Nanobody mutations against a ribonuclease P protein component

The target was the ribonuclease P protein component from Muribaculaceae.

Target sequence: MDYKLSKDEKLTSRTAIERLFDEGKSIMAFPLRAAYRLRPCGEHPVQFLISIPKKRIRKAVGRVTLRRRTREAYRLARRELLLPALEQHGIGVDIAFVYLDSTPVPYSVISEKMNHLLTRIAQEAAEQQLPDNKEESK

Starting nanobody (both chains are numbered sequentially, with no antibody numbering scheme): QVQLQESGGGLVQAGGSLRLSCKASGIILSKNLVTWYRQAPGKERELVALIDDDGGRNTVDSVKGRFTISRDNVQNTVYLEMNNLKPEDTAVYYCNAMILRTGEEYWGQGTQVTVSS

All structures and binding outcomes described here came from computation, and none was measured.

Round 1. With valine in place of Leu50, in the binder's CDR2, predicted affinity was far lower. The leucine had rested against the target's Met28, Phe30 and Leu100, and the variant could not be placed reliably on the target. Valine is also hydrophobic, but it is shorter and branches next to the backbone, so it probably could not span that greasy patch. The starting design remained the parent.

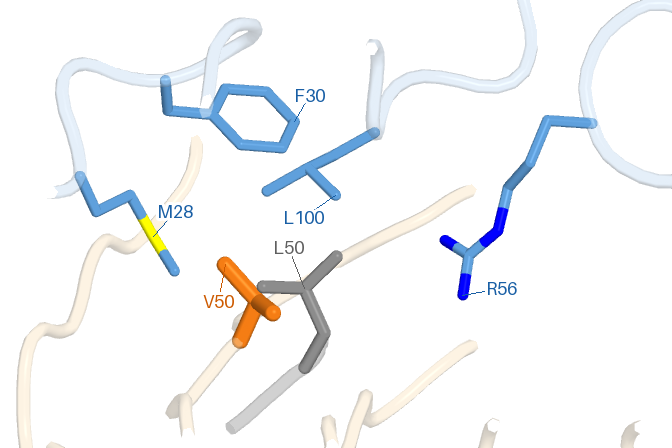
Valine in place of binder Leu50 near target Met28, Phe30, Arg56 and Leu100, with the old side chain in gray, the new one in orange and target residues in blue. Each close-up shows one of several predicted models, with close polar atoms joined by dashes; the description keeps to bonds found in a majority of the models.

Round 2. Phenylalanine in place of the binder's Asn96, in CDR3, was predicted to be strongly deleterious. The asparagine had only grazed target Arg56, and the variant gave no dependable model of the complex. That arginine was already held by binder Thr35, Tyr37 and Glu105, so a bulky, nonpolar ring may have crowded a polar network it could not join. The mutation was dropped.

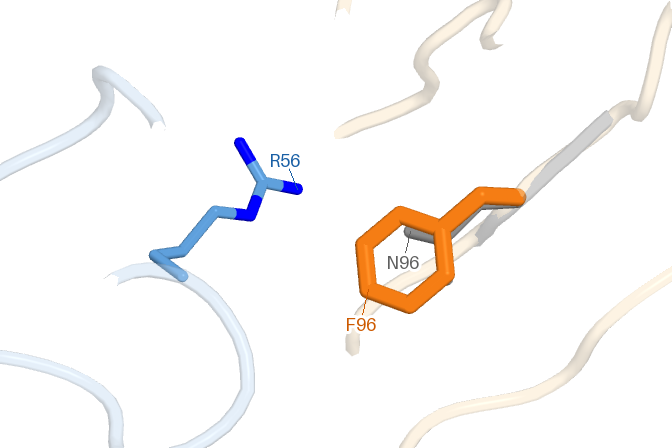
Phenylalanine in place of binder Asn96 beside target Arg56, with the variant laid onto the parent's pose.

Round 3. Two binder mutations came together, tryptophan in place of Leu33 in CDR1 and methionine in place of Asn96, and the pair was expected to hurt badly. Leu33 had lain at the margin of target Arg56 and Leu100, with Asn96 also just reaching Arg56. No trustworthy binding mode emerged for the variant. Both replacements added nonpolar bulk around the arginine, which could explain the result, though the blame could not be divided between them. Neither was kept.

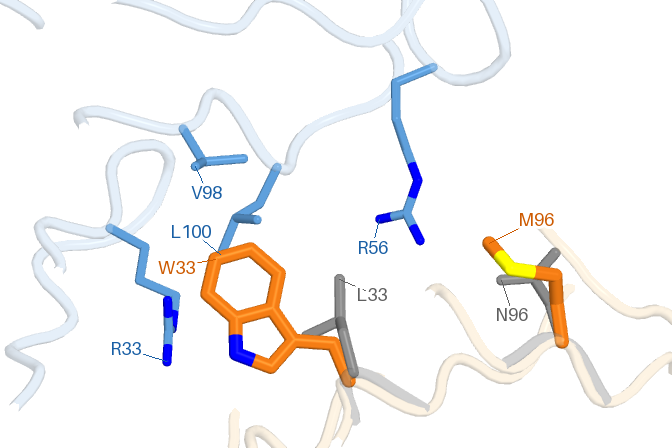
Tryptophan in place of binder Leu33 and methionine in place of Asn96, laid onto the parent's pose, with target Arg33, Arg56, Val98 and Leu100.

Round 4. Predicted affinity fell steeply with isoleucine in place of Gly56 in the binder's CDR2. The glycine had only brushed target Met28, and with isoleucine the position of the nanobody became uncertain. A hydrophobic residue beside a methionine can look attractive, but glycine takes up little room and permits backbone angles that branched residues resist. Either property might have mattered to this loop. The parent was unchanged.

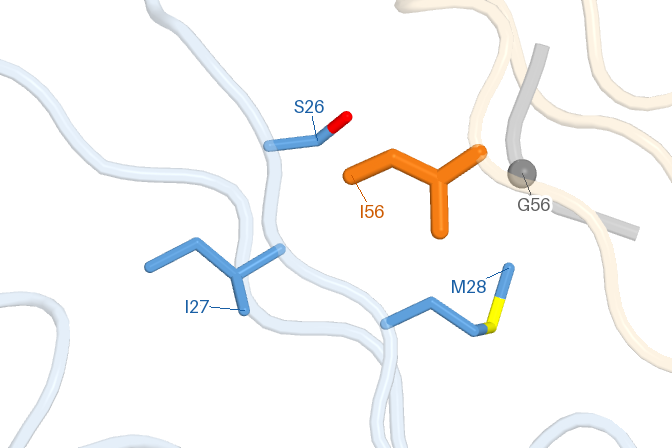
Isoleucine in place of binder Gly56, with target Ser26, Ile27 and Met28.

Round 5. Methionine in place of the binder's Arg101, in CDR3, was predicted to be neutral. The arginine had leaned on target Glu18 and Phe21, and the methionine kept those contacts while also reaching Ile17. This suggested that a long, flexible side chain was enough against this helix, and that the positive charge was not essential in this parent. The extra contact brought no clear advantage, so arginine stayed.

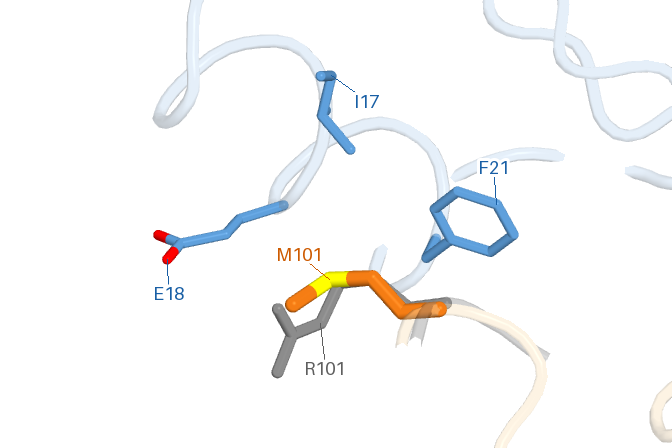
Methionine in place of binder Arg101, with target Ile17, Glu18 and Phe21.

Round 6. Tyrosine in place of Leu33 and glutamate in place of Thr35, both in the binder's CDR1, together gave a much lower predicted affinity. Thr35 had formed a hydrogen bond to target Arg56, while Leu33 lightly touched Arg56 and Leu100 of the target. The variant had no well-defined bound arrangement. Glutamate complements arginine in charge, but it is considerably longer than threonine and may not have fitted where the hydroxyl had sat. The tyrosine ring could equally have been responsible, and both were discarded.

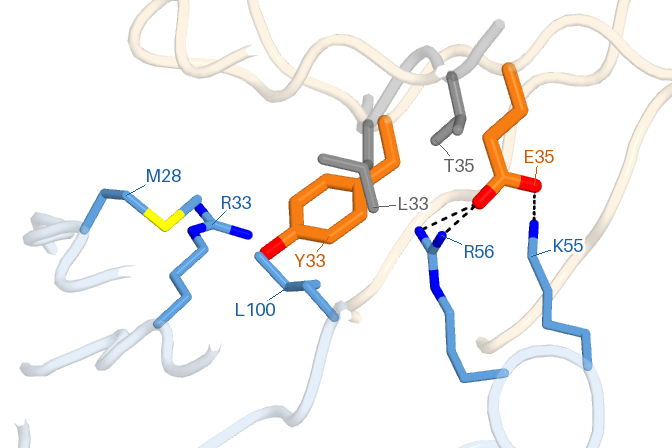
Tyrosine in place of binder Leu33 and glutamate in place of Thr35, with target Met28, Arg33, Lys55, Arg56 and Leu100.

Round 7. The binder received phenylalanine in place of Leu33 and glutamate in place of Asp54 in CDR2, a combination predicted to be highly deleterious. Asp54 had made hydrogen bonds to target Ser26, including its backbone, whereas Leu33 had little contact to lose. The modelled complex was too uncertain to show new interactions. Glutamate's extra carbon might have pushed the carboxylate out of register with the serine. Every aromatic residue tried at binder position 33 had also been part of a poor variant, but always alongside another mutation, so the case against those rings was circumstantial. The starting design was still the parent.

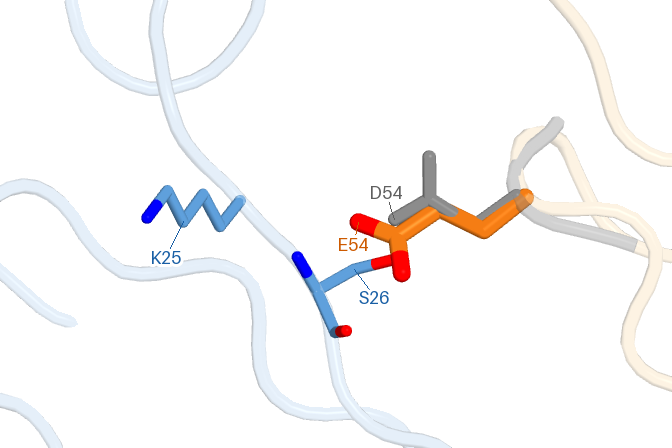
Glutamate in place of binder Asp54 near target Lys25 and Ser26, with the variant laid onto the parent's pose.

Round 8. Aspartate in place of the binder's Asn96 raised the predicted affinity. Where the asparagine had made only glancing contact with target Arg56, the aspartate formed a salt bridge. The two side chains are nearly identical in size and shape, so the mutation supplied a complementary charge without demanding more room. That reading also fitted the poor variants carrying the larger, uncharged phenylalanine or methionine here. The Asp96 design became the parent.

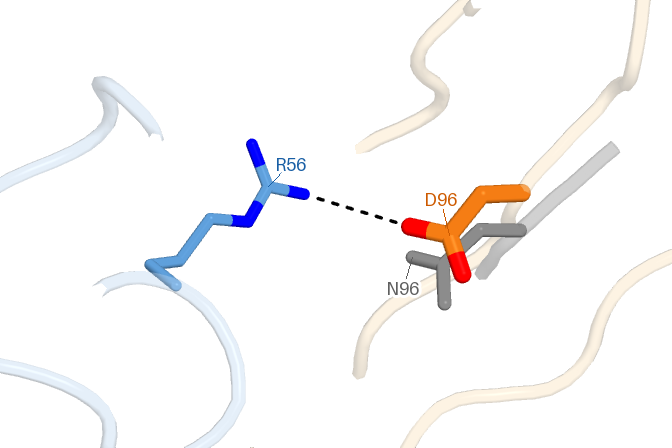
Aspartate in place of binder Asn96, next to target Arg56.

Round 9. Serine in place of the binder's Gly56 was expected to hurt. Like the glycine, it scarcely met target Met28, and elsewhere binder Glu105 gained a backbone hydrogen bond to target Lys55. These contacts did not explain the decline. Since serine was unfavorable and isoleucine had been much more so, the loop plausibly depended on glycine's small size or flexibility. Gly56 was retained.

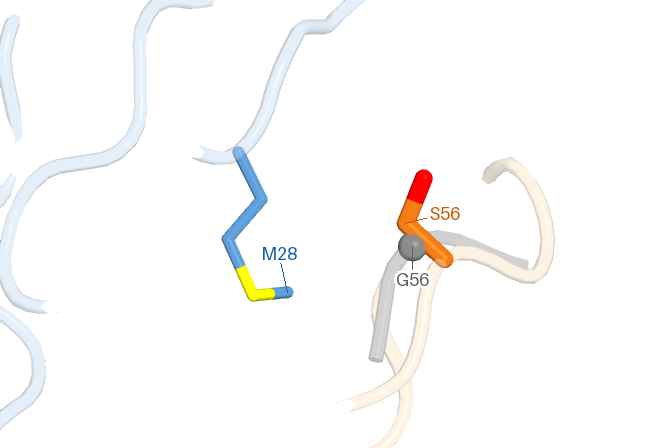
Serine in place of binder Gly56, next to target Met28.

Round 10. Predicted affinity was lower with isoleucine in place of the binder's Leu50. Isoleucine still reached target Phe30 and Leu100 but lost Met28, and closer contact between binder Leu33 and target Leu100 did not make up the difference. Leucine and isoleucine are isomers, which pointed to shape as the cause. As with valine, branching near the backbone seemed to cover the patch less well than leucine's forked tip. The Asp96 parent stood.

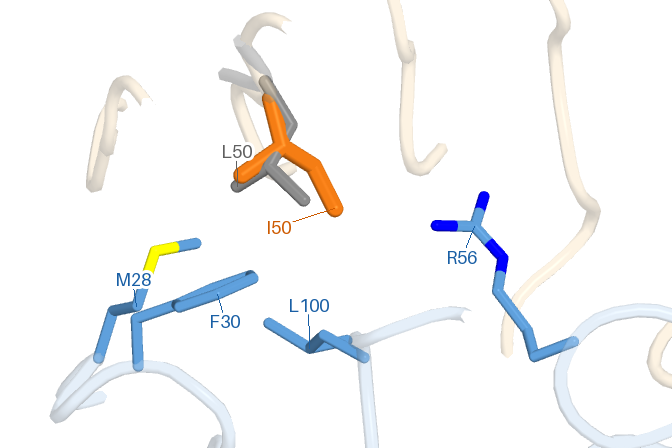
Isoleucine in place of binder Leu50, with target Met28, Phe30, Arg56 and Leu100.

Round 11. Arginine in place of the same binder residue, Leu50, was predicted to be severely deleterious. The leucine's fit against target Met28, Phe30 and Leu100 gave way to a complex that could not be modelled with any certainty. Arginine had ample length, but it would have carried a positive charge into a nonpolar patch near target Arg56. The position apparently needed both hydrophobicity and a particular shape, and leucine was kept.

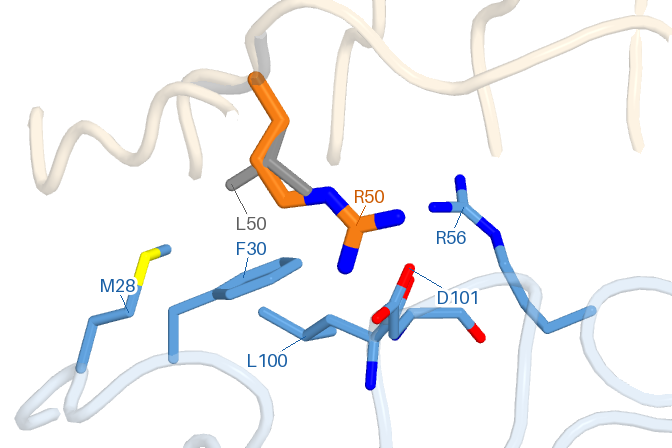
Arginine in place of binder Leu50, laid onto the parent's pose, with target Met28, Phe30, Arg56, Leu100 and Asp101.

Round 12. Proline in place of Asn58, in the binder's CDR2, was expected to hurt a great deal. The asparagine had lain against target Phe30, and the variant found no convincing placement. Proline lacks a backbone amide hydrogen and restricts the chain's geometry, so it may have distorted this stretch of the nanobody as well as altering the contact. The round therefore said little about whether asparagine itself was required. The mutation was not carried forward.

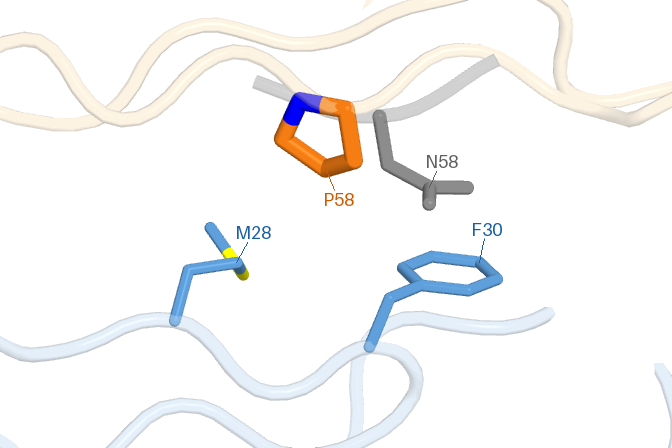
Proline in place of binder Asn58, with target Met28 and Phe30.

Round 13. With lysine in place of the binder's Met98, in CDR3, predicted affinity dropped sharply. The methionine had sat against target Pro53, and no reliable bound structure was obtained for the variant. Lysine is similarly long and flexible but ends in a positive charge. That charge was probably a poor match for a nonpolar contact so close to target Lys55 and Arg56. The parent kept its methionine.

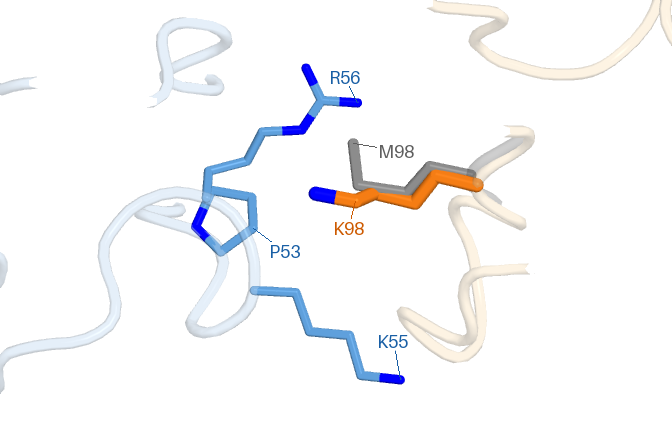
Lysine in place of binder Met98, laid onto the parent's pose, with target Pro53, Lys55 and Arg56.

Round 14. Leucine in place of the binder's Gly103, in CDR3, was predicted to be beneficial. The glycine had made no consistent contact with the target, whereas the leucine settled against Pro53. Binder Leu33 also came into firmer contact with target Leu100. The new side chain likely filled unused space and covered more nonpolar surface at the proline that binder Met98 already touched. Unlike Gly56, this glycine was replaceable, and the design with Asp96 and Leu103 became the parent.

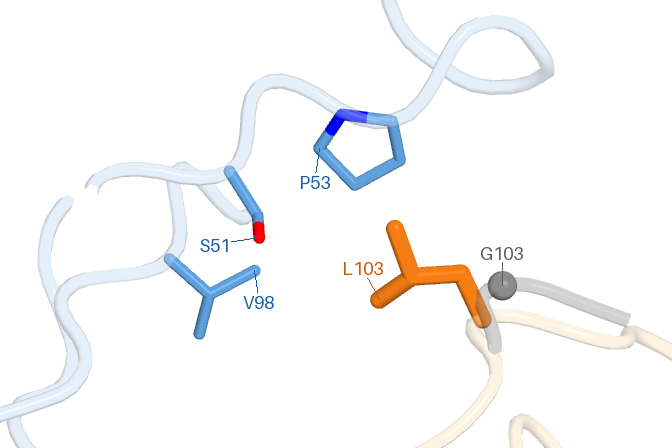
Leucine in place of binder Gly103, with target Ser51, Pro53 and Val98.

Round 15. Valine in place of the binder's Leu33 and serine in place of its Asp52, in CDR2, together gave a higher predicted affinity. Valine maintained the contact with target Leu100. Serine stayed against target Met28 but gave up the aspartate's salt bridge to target Arg33, and framework Leu47 of the binder lost touch with target Phe30. In exchange, binder Asp53 gained a hydrogen bond to target Ser26, while binder Asp54 picked up contact with target Ile27 and a hydrogen bond to the Met28 backbone. Removing a charge from a run of aspartates may have let CDR2 sit better along the target strand, with Asp53 still pairing with target Arg33. Neither mutation was tested alone, so the credit belonged to the pair, and both were kept.

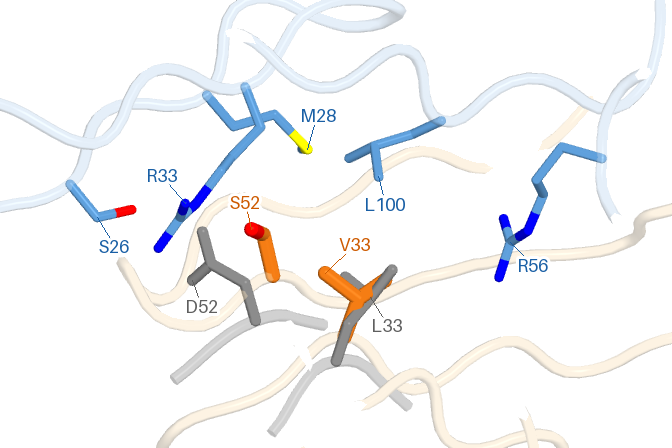
Serine in place of binder Asp52 and valine in place of Leu33, with target Ser26, Met28, Arg33, Arg56 and Leu100.

The round 15 design was the best overall, differing from the start by Val33, Ser52, Asp96 and Leu103. Its predicted affinity was far higher than the starting nanobody's, and its interface was modelled with confidence.

Final nanobody: QVQLQESGGGLVQAGGSLRLSCKASGIILSKNVVTWYRQAPGKERELVALISDDGGRNTVDSVKGRFTISRDNVQNTVYLEMNNLKPEDTAVYYCDAMILRTLEEYWGQGTQVTVSS

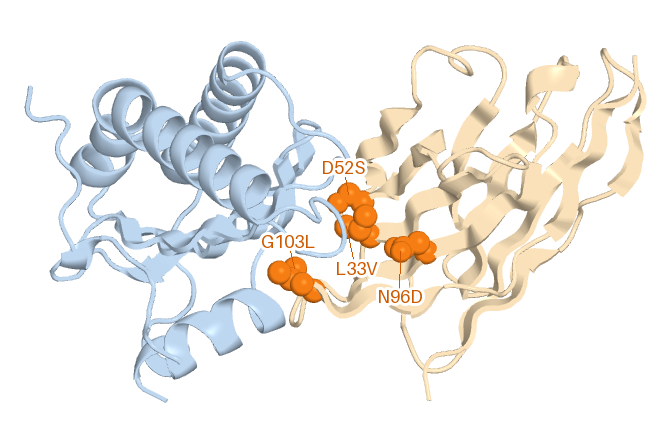
The whole final complex, with the target in pale blue, the binder in pale orange and the side chains that differ from the start as orange spheres.

For this target, the predictions favored a polar, acidic surround for Arg56. In the final model, binder Thr35 and Tyr37 supplied hydrogen bonds to it, and Asp96 and Glu105 supplied salt bridges. They also favored well-fitted hydrophobic side chains on either side. Binder Leu50, preferred over every replacement tried, covered target Met28, Phe30 and Leu100, supported by Val33 and Asn58. Binder Met98 and Leu103 covered target Pro53, with Leu103 also reaching target Val98.

Along the target strand from Ser26 to Met28, the favored CDR2 had short polar residues, Ser52, Asp53 and Asp54, plus glycine at position 56, with Asp53 bridging to target Arg33. Binder position 101 accepted either long side chain examined against target Phe21, and its arginine paired with target Asp22 in the final model.

The predictions argued against positive charge at binder positions 50 and 98, valine or isoleucine at 50, a bulky nonpolar residue at 96, replacing Gly56, and proline at 58. Aromatic residues at 33 and glutamate at 35 or 54 were suspect too, though each appeared only in a double mutant. One possible liability remained untested: the binder's framework Arg45 lay close to the like-charged Arg58 of the target.